Minibinder substitutions against RlpA

The target is the endolytic peptidoglycan transglycosylase RlpA from Hyphomicrobiales.

Target sequence: MTQITHRAPAATLLLLALGLAACGSGPRQCGKASWYELTSRTASGEYANPEAMTAAHRSLPFGTKVEVQNLRNGRTAVVRINDRGPYGGGRVIDVTRAAADRLGFRRDGIAPVRIRALSGGELRGGSC

Starting minibinder sequence: MQLQVRFEAYLEEEGKPPKEIDKINNFDADEESLEEILEDILLQVLDRLRRAGYSPERAVERAAEIVARNPEFARHFSREEIERLLRRLQ

Co-folded model of the target and the binder:
């Protein structure tokens, strides 16, 4: 009489080592933001619109989307790069009036910010 | 305390309408000297003029002219002092 006993083999350990942080991509840059109005064409050649969510950056390609965070109040906004500058004062981005209003620093004129390219460019310099 | 600086400039090209260059910039006067603010403004004006087709030499001359006439700077800097700063920035 042959008896066959089925015992389940060793349990397969489910590895949950998928602890990949879903962090935002792209390099970051920290510094100051200012805001400006322009009544002519930007460096990209488009007409300036103070009510648009656009900005100037020294080197990011035109059309790059950038997340800006006001470090004083935690507010964020997304702007599209369509202009060049700023060139001093520790400023890394120069936004439209509308963007400054959304970020909550229009009255203050300047805010400490972190910026992150969302697509189309890489940021160099400026440590956070 | 912020400081706002406005510029107006016109491009003079034969057979073309004048183009206005204007900008309002905000500075923290508690954290920057007036010379540091002037330096930043000069760099921004130079960039606008060069993109508008000014030669390097003409852009320097025009930038000095524009900035020396600005009321915020005219009280503190002569045109000669502004031109000296421009030469250092080159």
């Amino acid at each position: 009489m042959t008896q066959i006993t089925h015992r389940a083999p060793a349990a397969t350990l489910l590895l949950l080592a998928l602890g990949l942080a879903a962090c935002g991509s792209g390099p970051r840059q920290c510094g100051k933001a200012s805001w400006y109005e322009l009544t002519s064409r930007t460096a990209s050649g488009e007409y300036a619109n103070p009510e648009a969510m656009t900005a100037a950056h020294r080197s990011l390609p035109f059309g790059t989307k950038v997340e800006v965070q006001n470090l004083r109040n935690g507010r964020t906004a997304v702007v599209r790069i369509n202009d060049r500058g700023p060139y001093g004062g520790g400023r890394v981005i120069d936004v439209t009036r509308a963007a400054a209003d959304r970020l909550g620093f229009r009255r203050d004129g300047i805010a400490p910010v972190r910026i992150r390219a969302l697509s189309g460019g890489e940021l160099r310099g400026g440590s956070c | 305390m912020q400081l706002q600086v406005r510029f107006e400039a016109y491009l003079e090209e034969e057979g073309k309408p004048p183009k206005e260059i204007d900008k309002i910039n905000n500075f923290d006067a508690d954290e920057e000297s007036l010379e540091e603010i002037l330096e930043d403004i000069l760099l921004q004006v130079l960039d606008r003029l060069r993109r508008a087709g000014y030669s390097p030499e003409r852009a320097v001359e025009r930038a000095a002219e524009i900035v020396a006439r600005n009321p915020e700077f005219a009280r503190h800097f002569s045109r000669e002092e502004i031109e000296r700063l421009l030469r250092r920035l080159q």

Every structure and outcome here reflects how a prediction model sees the interface, and none comes from an experiment.

The first mutant carries I24K, in binder strand 2, and scores below the starting design, which remains the incumbent. I24 only grazes target W35, Y36 and E37, and with lysine there the binder cannot be placed confidently. A charged side chain may be a poor neighbor for the target's aromatic rings, even with E37 nearby.

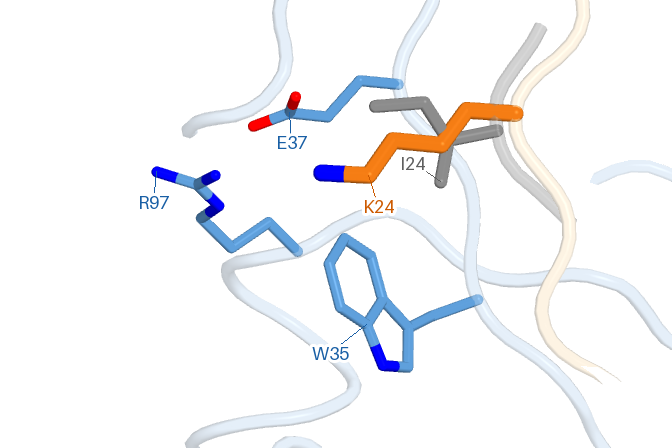
I24K laid onto the incumbent's pose, with the old side chain in gray, the new one in orange and target W35, E37 and R97 in blue. These views use one predicted model apiece and draw its polar contacts as dashes; the text goes by what most predictions agree on, which may be fewer bonds.

With Q4I in strand 1 and D28S in strand 2, predicted binding is weaker. Binder Q4 brushes target W35, and binder D28 brushes target I110. The mutant has no reliable pose, and the loss cannot be assigned to either substitution.

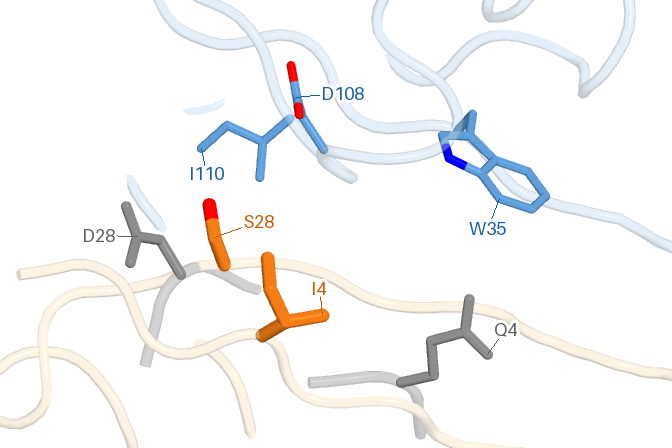
Q4I and D28S with target W35, D108 and I110.

Q4F alone also scores below the incumbent. An aromatic ring could in principle build on the glutamine's faint contact with target W35, but no convincing complex emerges. Both mutants with a hydrophobic residue here lose, which may reflect a preference for a polar one.

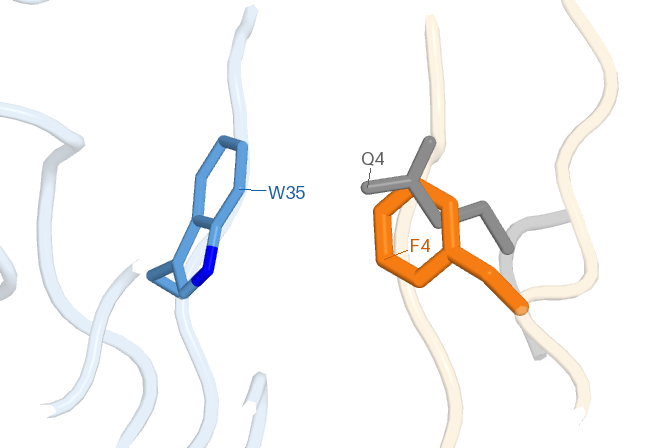
Q4F laid onto the incumbent's pose beside target W35.

Q2T, in strand 1, makes the modelled interaction weaker. Q2 hydrogen bonds to the backbone of target R107 and G109 and rests against G109. Threonine may be too small to keep those bonds or replace them with packing, though its pose is too uncertain to tell.

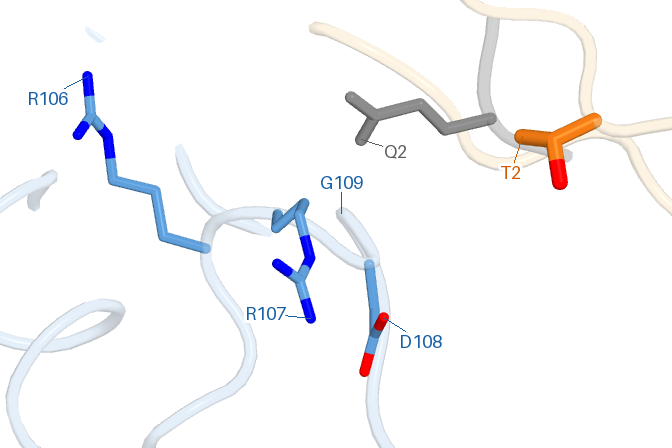
Q2T laid onto the incumbent's pose near target R106, R107, D108 and G109.

The loop substitutions E31D and E32T together score below the incumbent. Binder E31 forms a salt bridge with target K32, and binder E32 lies against target G89. Both replacements are shorter and may fall out of reach, but the mutant has no dependable pose and their effects cannot be separated.

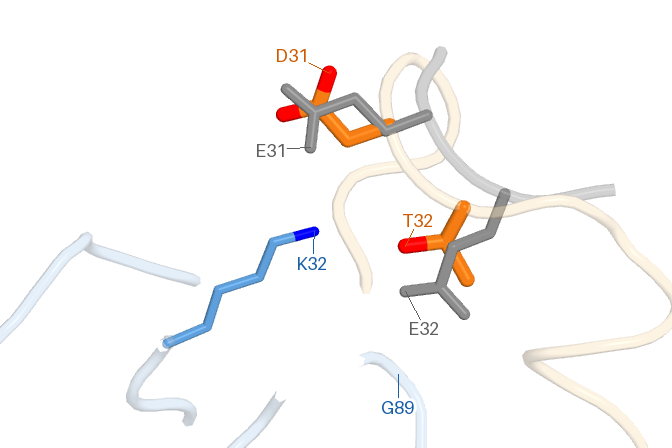
E31D and E32T with target K32 and G89.

For D22Q, in strand 2, predicted binding is weaker. The aspartate sits against target T39, whereas the glutamine mutant cannot be placed with confidence. A short, acidic side chain may fit better beside this target loop.

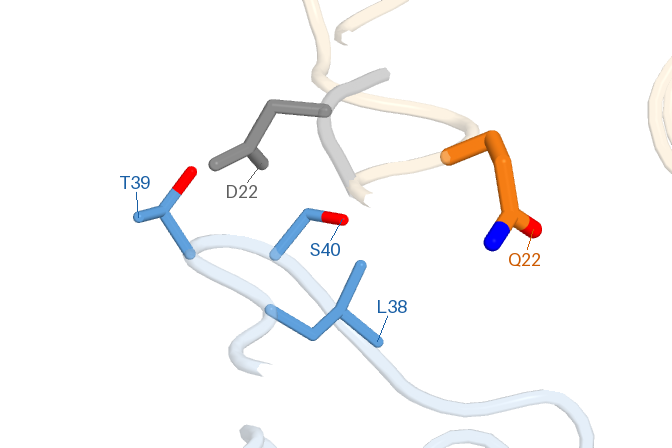
D22Q laid onto the incumbent's pose alongside target L38, T39 and S40.

R51E reverses a charge in helix 1, and the modelled interaction gets weaker. R51 leans on target A43, and no clear pose survives its replacement. Glutamate may lack the reach for that contact, or be repelled by nearby target D83.

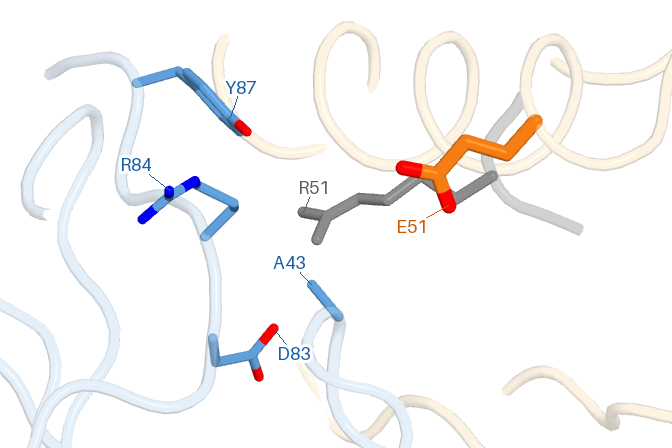
R51E laid onto the incumbent's pose with target A43, D83, R84 and Y87.

Q2I scores above the starting design and becomes the incumbent. Position 2 gives up its hydrogen bonds to the target backbone, keeps its contact with G109 and adds one with I110. Elsewhere, binder D22 stops packing against target T39. Since threonine loses where isoleucine wins, the likely benefit is a larger nonpolar surface against target I110.

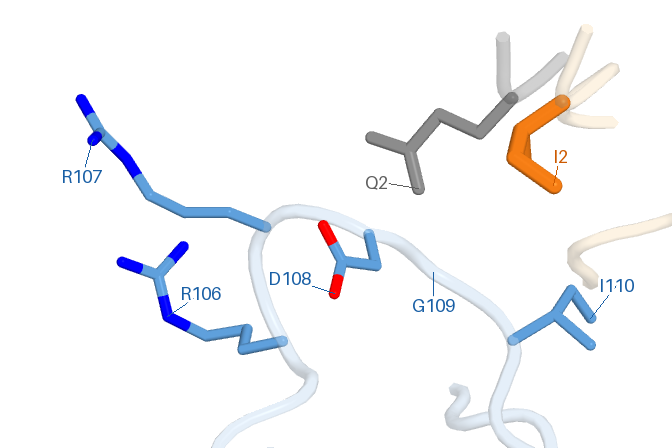
Q2I with target R106, R107, D108, G109 and I110.

On the Q2I background, Q44N in helix 1 gives weaker predicted binding. Either amide touches target Y87, but with the shorter one the pose shifts: binder R48 gains a contact with target L38, and binder R51 moves away from the like charge of target R84. These changes look harmless, so the contacts do not explain the loss.

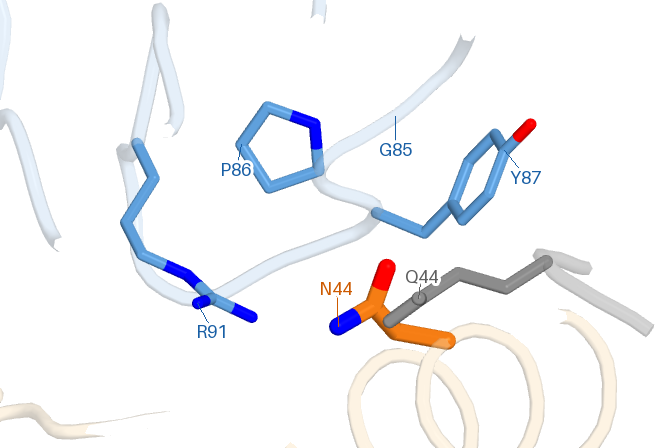
Q44N with target G85, P86, Y87 and R91.

The helix 1 mutant D47W scores far below the incumbent. D47 lies against target R84, and with tryptophan the binder has no trustworthy placement. The bulky ring probably crowds this spot, and it also removes a negative charge from beside the arginine.

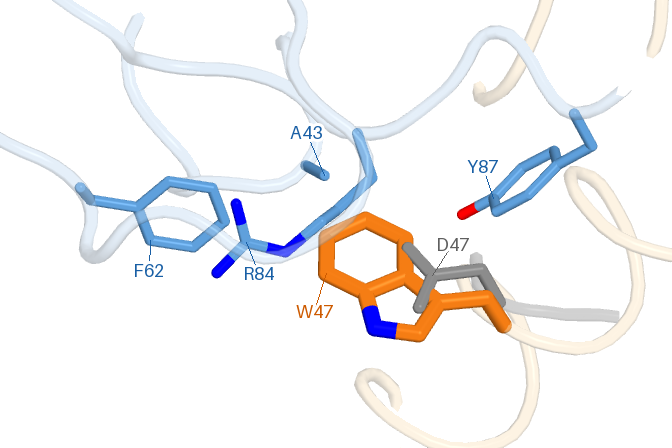
D47W laid onto the incumbent's pose among target A43, F62, R84 and Y87.

With D40I, in the same helix, the modelled interaction gets weaker. In the incumbent, D40 hydrogen bonds to the backbone of target Y87 and G88, touches Y87 and forms a salt bridge with R91. Isoleucine instead meets target R91 and I110, in a different pose. This suggests that the carboxylate helps hold the helix in position.

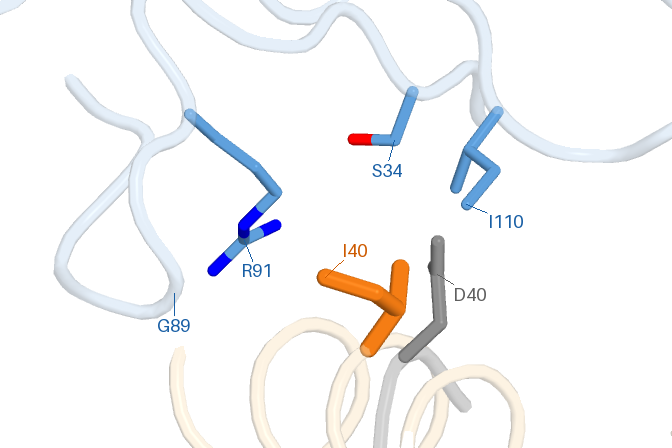
D40I with target S34, G89, R91 and I110, the incumbent laid onto the mutant's pose.

Pairing K23R in strand 2 with D40T gives a mutant that scores below the incumbent. K23 contacts target Y36 and L38, while arginine keeps only Y36. T40 just skims target Y87, G88 and R91. Binder I24 and N26 gain contacts with target W35 and G109 respectively, while binder Q44 leaves target Y87 and binder R51 moves away from target R84. Losing the D40 bonds is a plausible cause, as with D40I, but K23R may contribute.

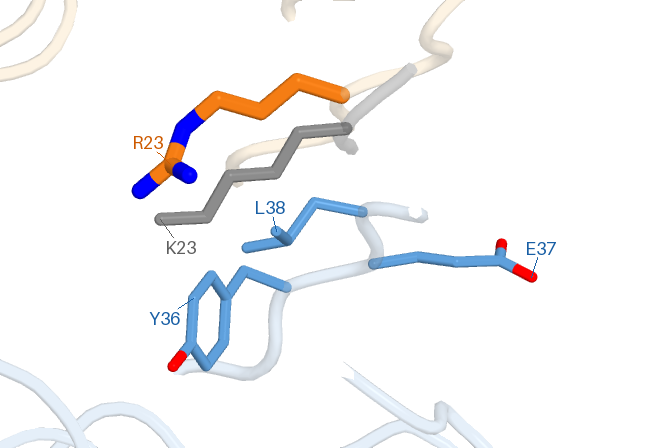
K23R with target Y36, E37 and L38, the incumbent laid onto the mutant's pose.

I24L makes predicted binding stronger and joins Q2I in the incumbent. The backbone hydrogen bond from position 24 to target E37 persists, and leucine adds packing against target W35 as the pose shifts. Taken with I24K, this suggests that the site favors a nonpolar side chain, with leucine's shape reaching the indole ring better than isoleucine's.

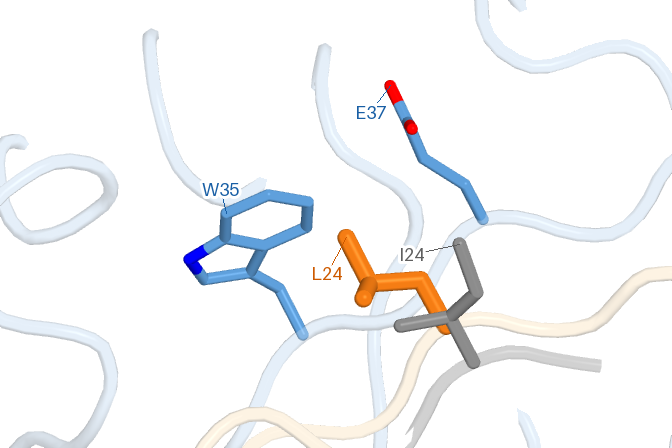
I24L with target W35 and E37.

L34E, in helix 1, leaves the modelled interaction much weaker. L34 has no consistent contact with the target, yet the mutant lacks a confident pose. The cause may lie within the binder, where a charge could disrupt hydrophobic packing that supports the helix.

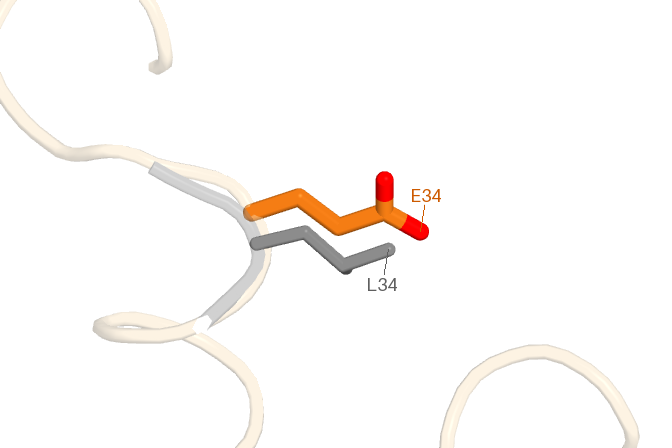
L34E, with no target residue close enough to draw.

K16H, in a loop, and K19L, in strand 2, together score far above the incumbent, and both are carried forward. K19 sits near the like charge of target R41, whereas K16, H16 and L19 make no lasting target contact. The pose shifts, bringing binder D47 against target R84 and binder R48 against target T42 and A43. Relief of repulsion may let the helix settle more closely, but neither substitution is tested alone, so the gain belongs to the pair.

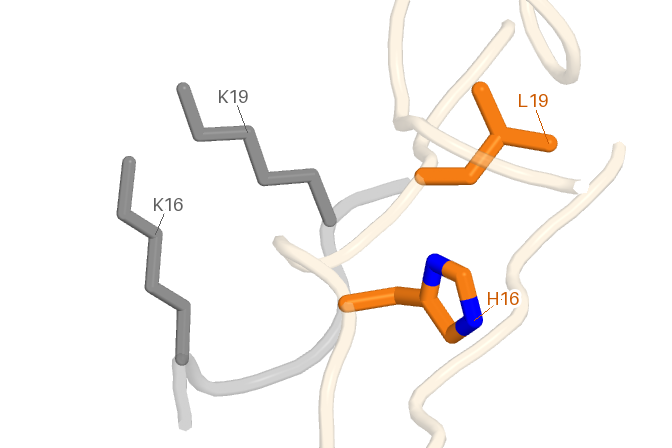
K16H and K19L, the previous design laid onto the mutant's pose, with no target residue close enough to draw.

With E14P in a loop and E35R in helix 1, predicted binding is about the same, and the incumbent stays. Neither position engages the target steadily before or after, which fits the lack of change.

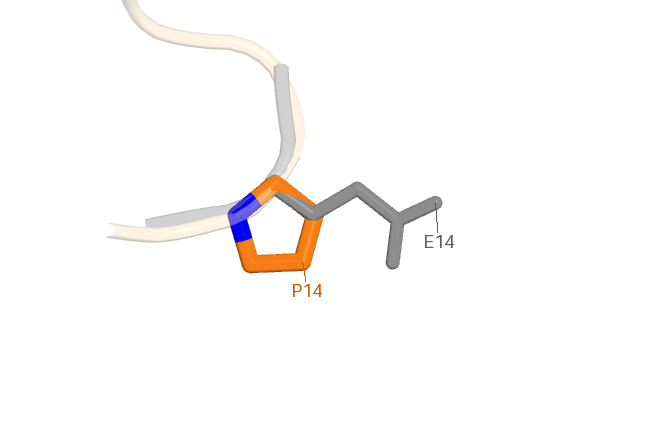
E14P, with no target residue close enough to draw.

The best design overall carries Q2I, K16H, K19L and I24L. It scores far above the starting design, and its interface is predicted with confidence.

Final sequence: MILQVRFEAYLEEEGHPPLEIDKLNNFDADEESLEEILEDILLQVLDRLRRAGYSPERAVERAAEIVARNPEFARHFSREEIERLLRRLQ

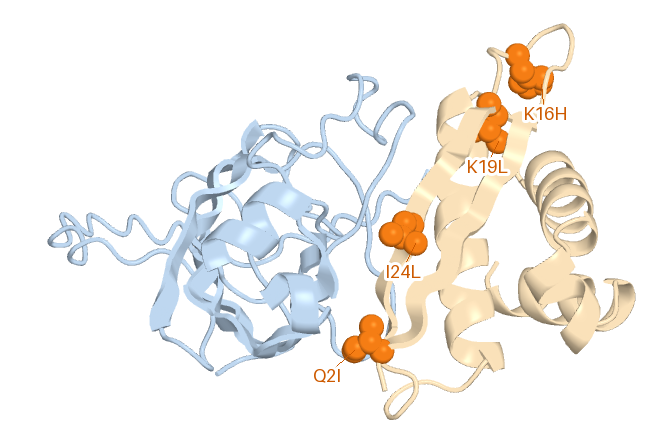
The final complex, with the target in pale blue, the binder in pale orange and the Q2I, K16H, K19L and I24L side chains as orange spheres.

The predictions favor a binder whose strand 2 runs along target W35 to S40. Binder D22 and L24 pair backbone to backbone with target T39 and E37, while binder E20 and N26 hydrogen bond to target S40 and W35. Binder K23 lies on target Y36 and L38 and forms a salt bridge with D94. Aliphatic side chains are preferred at two sites: isoleucine at binder position 2, against target G109 and I110, and leucine at 24, against target W35.

In helix 1 and the loop before it, the favored side chains are largely charged. Binder D40 bonds to the backbone of target Y87 and G88 and shares target R91 with binder E32. Binder E31 pairs with target K32, binder R48 pairs with target D83, and the small, acidic binder D47 meets target R84. Binder L43 and Q44 cover target Y87, and binder R51 reaches target A43 and F62. Keeping positive charge away from target R41 also appears helpful, though that evidence comes from a double mutant.

The predictions argue most strongly against tryptophan at binder position 47 and glutamate at 34. They also disfavor losing the carboxylate at 40, lysine at 24, threonine at 2, phenylalanine at 4, glutamine at 22, asparagine at 44 and charge reversal at 51.